A binder for this site has to grip a surface with few handholds: helices and loops rich in small alanines, interspersed with acidic side chains that are costly to pull out of water. The target is a heavy metal transport/detoxification protein from Actinomycetes, possibly just one domain of it, and the binder is a nanobody.

Target sequence: MTQPSDVSRNLPMASNDTGPAESPADPGAPVTGTYAVDGMTCGHCAHAVTQELSAVAGVRDVQVDLVAGGTSTVTVVSDAPLDEAAVTAALEEAGDYTLV

Starting nanobody: QVQLQESGGGLVQPGGSLRLSCSASGSDIRMLYAGWYRQALGKQRELVANIGRRGRTRYIDSVKGRFTISRDNAKNMVYLQMNSLKPEDTAVYFCNAAIRDYARGGLIPSYWGQGTQVTVSS

This is the structural model for those sequences.
């Protein structure tokens, strides 16, 4: 009962610049998630977040764009879309940070 | 290997109570973030309540004051006490948890239980 894939893709890129949001025909491709995170104040905070998120099953890479005293952006590359519970757990373990 | 198992579902009259339990089985693990979700027939699964390792809780508005999520860290258990049940609470309830697995180097996998049916009907 799989719905036919959307064939309107002209230039399929990892960023989904020109087509549908996902590439359903390639379920094994890594995915990128971007998370808004409140509460980080310093480089030590960014390191702790990186360590804990890297422990989440399936995570390949983590990058933190720190905005001290504001909302930071955390980018995670993983084997499959991550459960929000796992991301939330990692942020709490790192320093009680919250998703926005 | 780690598994989540729910229990405590059943049939209850409106205004009644049920207590759901979720047990994480496995050696050398710690339950981190956990929550209860529900899926009514023909609807998408929705969050009901969640609880962090240190006890921070969150509830959707429709269950506040009626449901209480709690945990027992020593037993790797999460509970959902459901009071003043209404027909709209009828659904399959699922436990979801992120678990630190020390036998796997502290990896944090996440798991879903199989679900337990809650039916509120006269």
């Amino acid at each position: 009962m799989t719905q036919p894939s959307d064939v309107s893709r002209n230039l399929p890129m990892a960023s989904n610049d020109t087509g549908p949001a996902e590439s359903p025909a390639d379920p094994g491709a890594p995915v990128t998630g971007t998370y808004a995170v409140d509460g980080m104040t310093c480089g030590h905070c960014a390191h702790a977040v990186t360590q804990e998120l890297s422990a989440v099953a399936g995570v390949r890479d983590v990058q933190v764009d720190l905005v001290a005293g504001g909302t930071s952006t955390v980018t995670v590359v993983s084997d499959a879309p991550l459960d929000e519970a796992a991301v939330t757990a990692a942020l709490e373990e790192a320093g009680d940070y919250t998703l926005v | 290997q780690v598994q989540l198992q729910e229990s405590g579902g059943g049939l209850v009259q409106p205004g009644g109570s049920l207590r759901l339990s979720c047990s994480a089985s496995g050696s050398d693990i710690r339950m981190l973030y956990a929550g209860w979700y529900r899926q009514a027939l023909g609807k998408q699964r929705e969050l009901v309540a969640n609880i962090g390792r240190r006890g921070r809780t969150r509830y959707i508005d429709s269950v506040k004051g009626r449901f209480t999520i709690s945990r027992d860290n020593a037993k790797n258990m999460v509970y959902l006490q459901m009071n003043s049940l209404k027909p709209e609470d009828t659904a399959v309830y699922f436990c979801n948890a992120a678990i630190r697995d020390y036998a796997r180097g502290g990896l944090i996998p996440s798991y879903w239980g199989q679900g337990t049916q809650v039916t509120v009907s006269s």

Every structure and change in binding here comes from computation, not experiment. Numbering runs sequentially along each chain, with no antibody scheme, and residues are the nanobody's unless marked as the target's. Each mutant is built on and compared with the best design so far, called the reference.

What does p.Arg56Met/p.Ile108Gln do? Arg56 in CDR2 forms a salt bridge with target Asp96. Ile108 in CDR3 lies against target Ala55 and Val56 and makes backbone hydrogen bonds with target Ala55 and Ala57.

Prediction: The pair is expected to hurt badly. No reliable binding pose emerges, so contacts cannot explain the loss, and neither swap can be singled out.

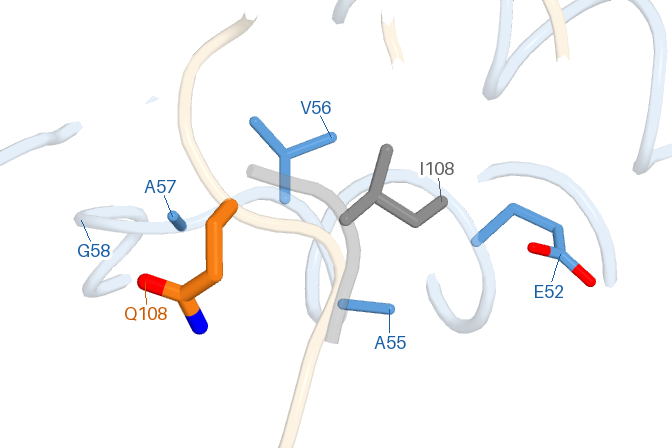
The p.Ile108Gln swap overlaid on the reference pose, with the old side chain gray, the new one orange, and target Glu52 and Ala55 to Gly58 blue. In every panel, a dashed line is a polar contact in that particular model; some don't hold up in repeat predictions, and the text doesn't count them.

What about p.Ile108Pro alone, at that same backbone pairing?

Prediction: This is a far poorer predicted binder, again without a dependable pose. Proline lacks a backbone NH, which probably disrupts the pairing.

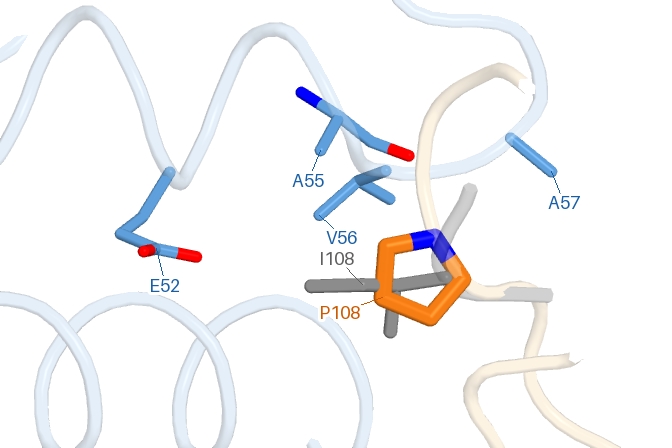
The p.Ile108Pro swap overlaid on the reference pose, near target Ala55, Val56 and Ala57.

How does p.Pro109Tyr fare, replacing a CDR3 proline that only grazes target Ala57?

Prediction: It is expected to help, and becomes the reference. Tyr109 rests against target Ala57 and the pose shifts, bringing Leu107 onto target Ala55 and Ile108 onto target Ala86 and Ala90. Ala98 leaves target Ala86, and Arg100 loses its salt bridge to target Glu93. The broader nonpolar contact plausibly outweighs those losses.

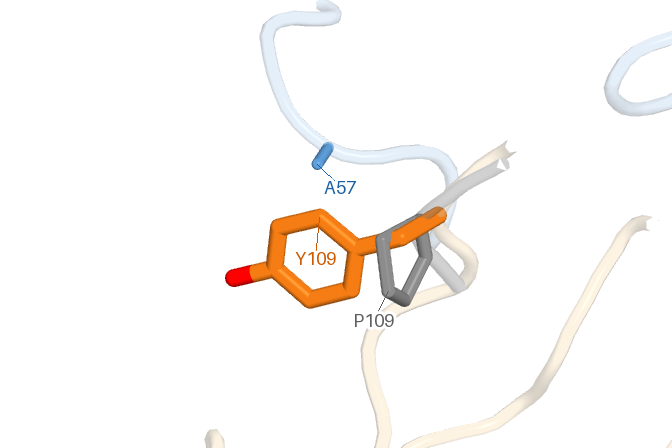
The p.Pro109Tyr swap beside target Ala57, with the earlier binder overlaid on the mutant's pose.

What follows from p.Arg53Lys/p.Arg100His? Arg53 in CDR2 has a backbone hydrogen bond to target Glu92, plus packing and a salt bridge with target Glu93. Arg100 in CDR3 pairs with target Glu52.

Prediction: The mutant is a much poorer predicted binder. Lys53 keeps the old contacts in a shifted pose, but His100 finds no stable partner. Histidine is shorter and mostly uncharged, so the missing salt bridge likely contributes.

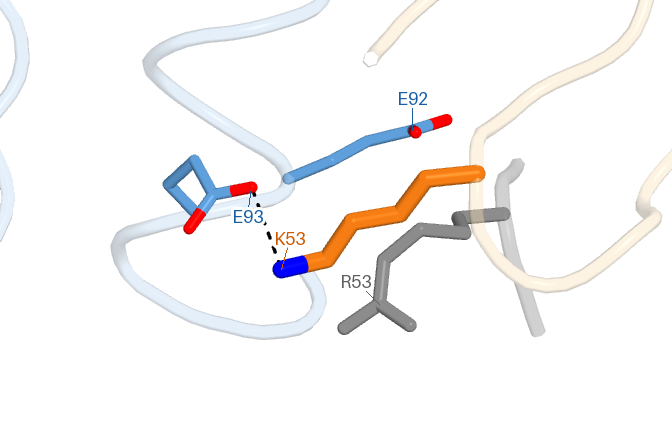
The p.Arg53Lys swap beside target Glu92 and Glu93.

What happens with p.Ile108Asn, now that the isoleucine sits against target Val56, Ala86 and Ala90?

Prediction: This swap is expected to hurt greatly. Asn108 retains the backbone bonds and touches target Ala55 and Val56, but loses target Ala86 and Ala90. Backbone pairing seems insufficient without a nonpolar side chain reaching those alanines.

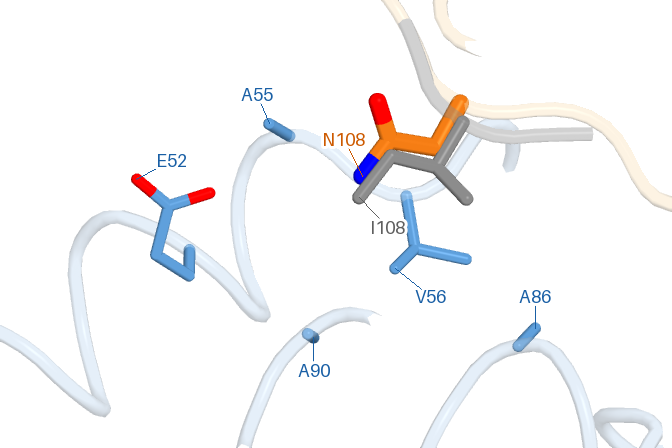
The p.Ile108Asn swap among target Ala55, Val56, Ala86 and Ala90.

What is the effect of p.Tyr33Ala/p.Ser110Gly? Tyr33 in CDR1 covers target Ala85, Thr88 and Ala89, while Ser110 in CDR3 touches and hydrogen-bonds to target Asp83.

Prediction: Together they are expected to hurt. Ala33 loses target Ala85, and Gly110 hardly reaches target Asp83. As the pose shifts, Arg56 meets target Thr98 and Ala98 meets target Ala86, while Arg53 stops packing against target Glu93. The smaller residues may leave too little contact surface.

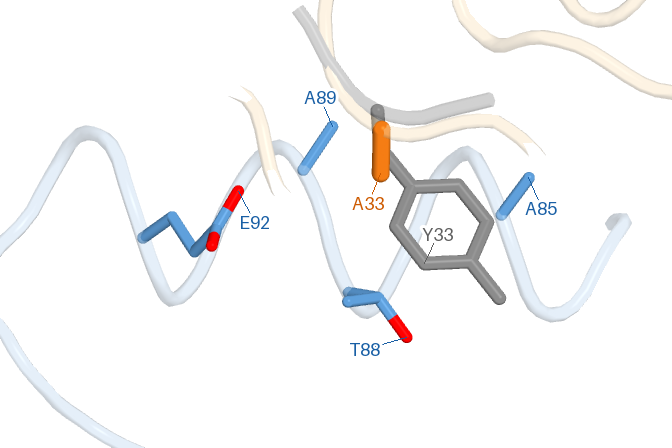
The p.Tyr33Ala swap facing target Ala85, Thr88, Ala89 and Glu92.

Where does p.Leu32Arg/p.Leu107His lead? Leu32 in CDR1 leans on target Ala89 and Glu93, and Leu107 in CDR3 on target Ala55 and Ala57.

Prediction: The result is a far poorer predicted binder with an altered pose. Arg32 merely brushes target Glu93, and His107 keeps only target Ala57. Lost nonpolar packing is a likely cause, though the two swaps are not separated here.

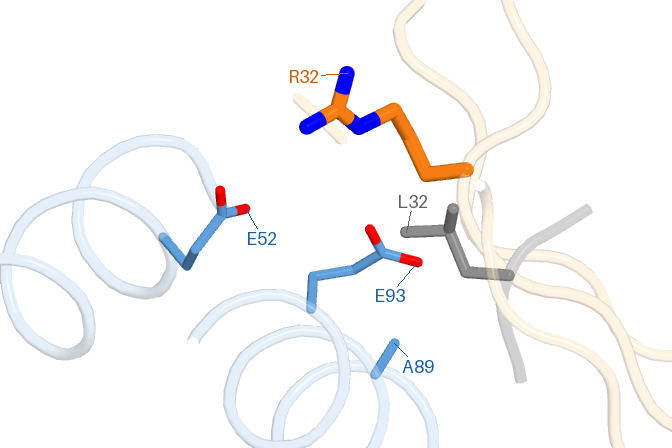
The p.Leu32Arg swap near target Glu52, Ala89 and Glu93.

And p.Leu107Arg alone, replacing that leucine on target Ala55 and Ala57?

Prediction: Expected binding is about the same, and the reference stays. Arg107 skims target Ala55, Ala57 and Gly58, while Arg100 regains its bridge to target Glu93, perhaps in compensation. This tolerance hints that position 32 mattered more in the previous mutant, although histidine and arginine may behave differently.

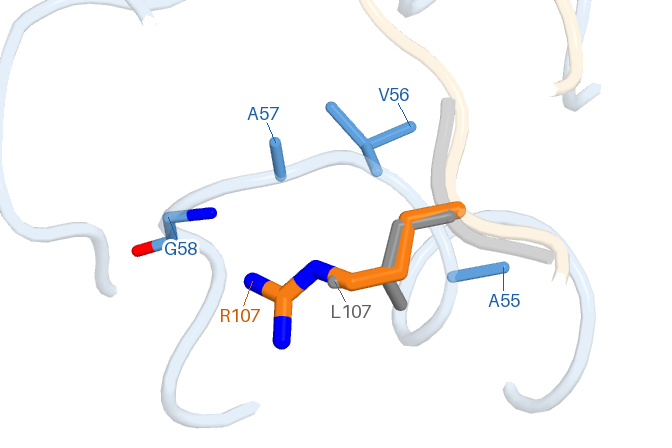
The p.Leu107Arg swap alongside target Ala55 to Gly58.

What comes of p.Ser110Ala, which removes the hydroxyl that bonds to target Asp83?

Prediction: Predicted binding holds level, and the swap is not kept. The pose shifts, with Ala110 still against target Asp83, so the hydrogen bond appears dispensable.

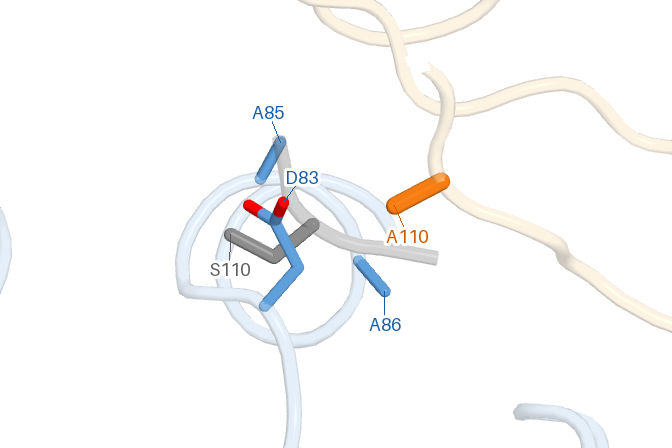
The p.Ser110Ala swap near target Asp83, Ala85 and Ala86.

How does p.Arg58Lys play out, at a CDR2 residue in glancing contact with target Thr98?

Prediction: It is expected to make little difference, so Arg58 stays. Lys58 has no lasting contact, but there was probably little to lose.

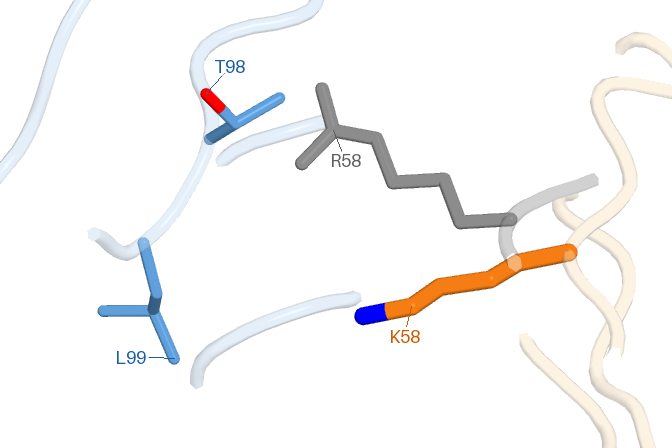
The p.Arg58Lys swap near target Thr98 and Leu99.

What if p.Arg100Ser replaces the arginine paired with target Glu52?

Prediction: Serine makes a poorer predicted binder. It holds no stable contact, and Ile108 loses target Ala90, although Arg56 gains packing against target Asp96. The lost charge pair is the simplest explanation.

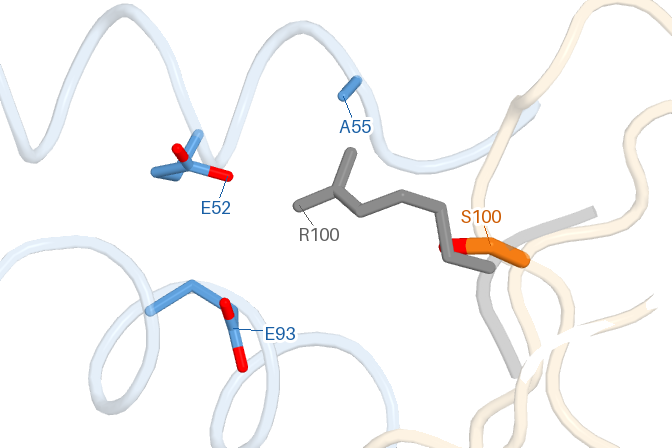
The p.Arg100Ser swap near target Glu52, Ala55 and Glu93.

How about p.Ile108Gln/p.Tyr109Asp, changing the residues that cover target Val56, Ala86 and Ala90, and target Ala57, respectively?

Prediction: These swaps are expected to hurt severely. Gln108 keeps the backbone pairing and target Val56, but trades packing on both alanines for a hydrogen bond to the backbone of target Ala86. Asp109 still touches target Ala57, while Ala98 loses target Ala85 and Leu107 loses target Ala55. Polar groups probably suit this greasy patch poorly, as Asn108 suggested.

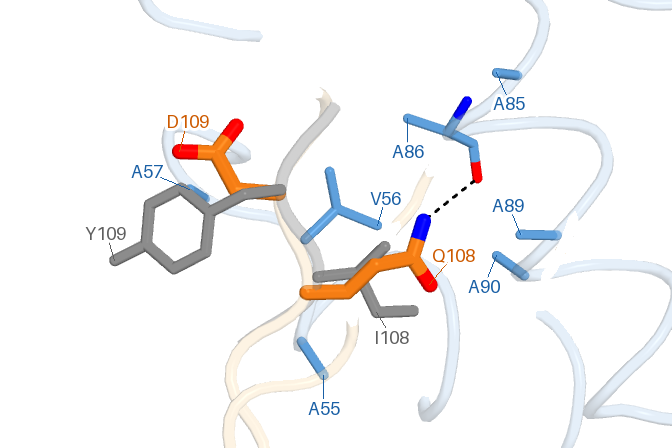
The p.Ile108Gln/p.Tyr109Asp swaps among target Val56, Ala57, Ala86 and Ala90.

What does p.Tyr33Phe/p.Arg54Lys bring? Tyr33 covers target Ala85, Thr88 and Ala89, and Arg54 in CDR2 now only brushes target Glu92 and Asp96.

Prediction: This is a better predicted binder, and both swaps enter the reference. Phe33 covers the same three residues and Lys54 forms a salt bridge with target Asp96, while Arg53 loses its packing against target Glu93. The new bridge may explain the gain, but neither swap is tested alone.

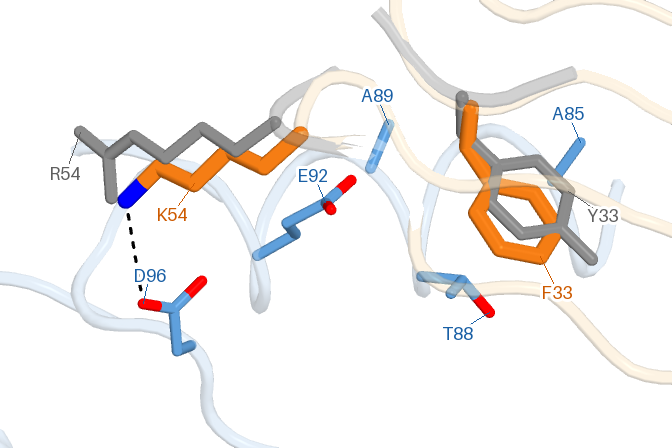
The p.Tyr33Phe/p.Arg54Lys swaps with target Ala85, Thr88, Ala89, Glu92 and Asp96.

How does p.Arg100Leu compare, putting a nonpolar side chain where arginine pairs with target Glu52?

Prediction: Leucine is expected to hurt. Like serine, it finds no steady partner, suggesting that this position needs charge and reach.

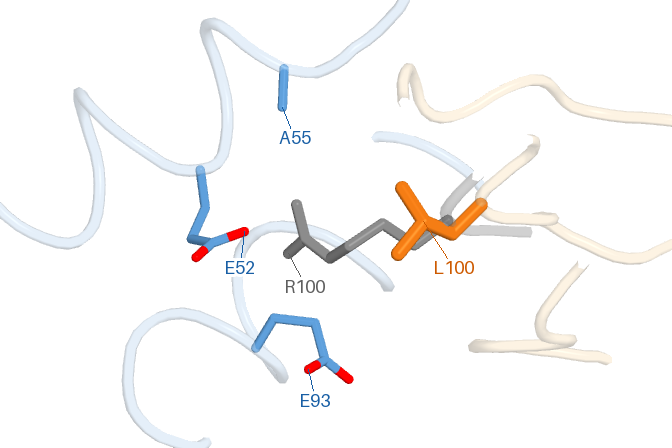
The p.Arg100Leu swap near target Glu52, Ala55 and Glu93.

What results from p.Arg53Val/p.Arg100Thr, at the arginines bridging to target Glu93 and Glu52, respectively?

Prediction: This mutant is a much poorer predicted binder. Val53 keeps only the backbone bond to target Glu92, and Thr100 makes no consistent contact. The pose shifts and Arg30 pairs with target Glu93, apparently too little to replace both bridges.

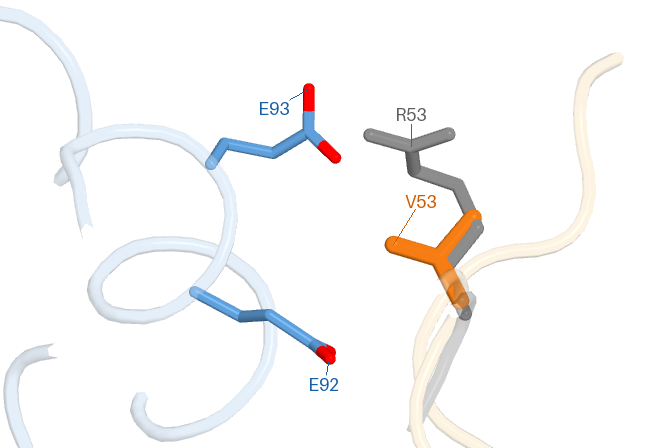
The p.Arg53Val swap beside target Glu92 and Glu93.

What does p.Tyr109Phe change, taking the hydroxyl off the ring that rests on target Ala57?

Prediction: Modelled binding is essentially unchanged, and Tyr109 stays. Phe109 makes the same contact, so the ring seems to be what counts.

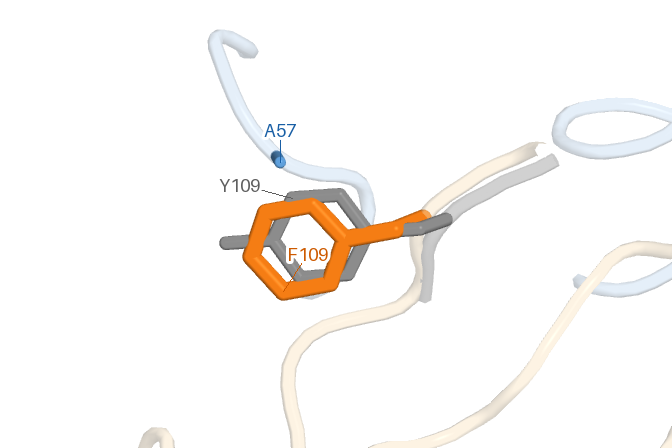
The p.Tyr109Phe swap beside target Ala57.

The best design overall carries p.Tyr33Phe/p.Arg54Lys/p.Pro109Tyr. It is a far better predicted binder than the starting nanobody, with a confidently modelled interface.

Final nanobody: QVQLQESGGGLVQPGGSLRLSCSASGSDIRMLFAGWYRQALGKQRELVANIGRKGRTRYIDSVKGRFTISRDNAKNMVYLQMNSLKPEDTAVYFCNAAIRDYARGGLIYSYWGQGTQVTVSS

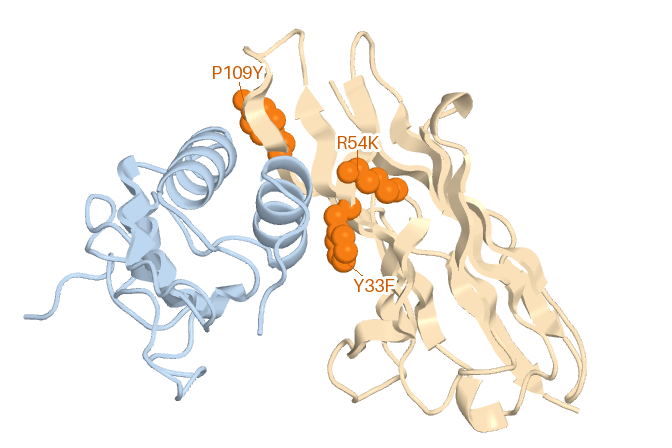
The whole final complex, with the target pale blue, the nanobody pale orange, and side chains that differ from the start as orange spheres.

For this target, the predictions favor nonpolar packing flanked by positive charges. Ile108 is central, pairing with the backbone of target Ala55 and Ala57 while its side chain covers target Val56, Ala86 and Ala90. An aromatic ring at 109 suits target Ala57, and Leu32 and Phe33 cover the helix around target Ala89. Among the charge pairs, Arg100 with target Glu52 has the clearest support. Arg53 with target Glu93 and Lys54 with target Asp96 also feature, but positions 32, 33, 53 and 54 are only tested in double swaps.

Ser110 and framework Trp112 hydrogen-bond to target Asp83, though alanine is tolerated at 110, as are arginine at 107 and lysine at 58. The predictions argue against proline or polar amides at 108 and against giving up Arg100. They also suggest caution about shrinking the ring at 33 or putting a charge in place of Leu32, even beside an acidic residue.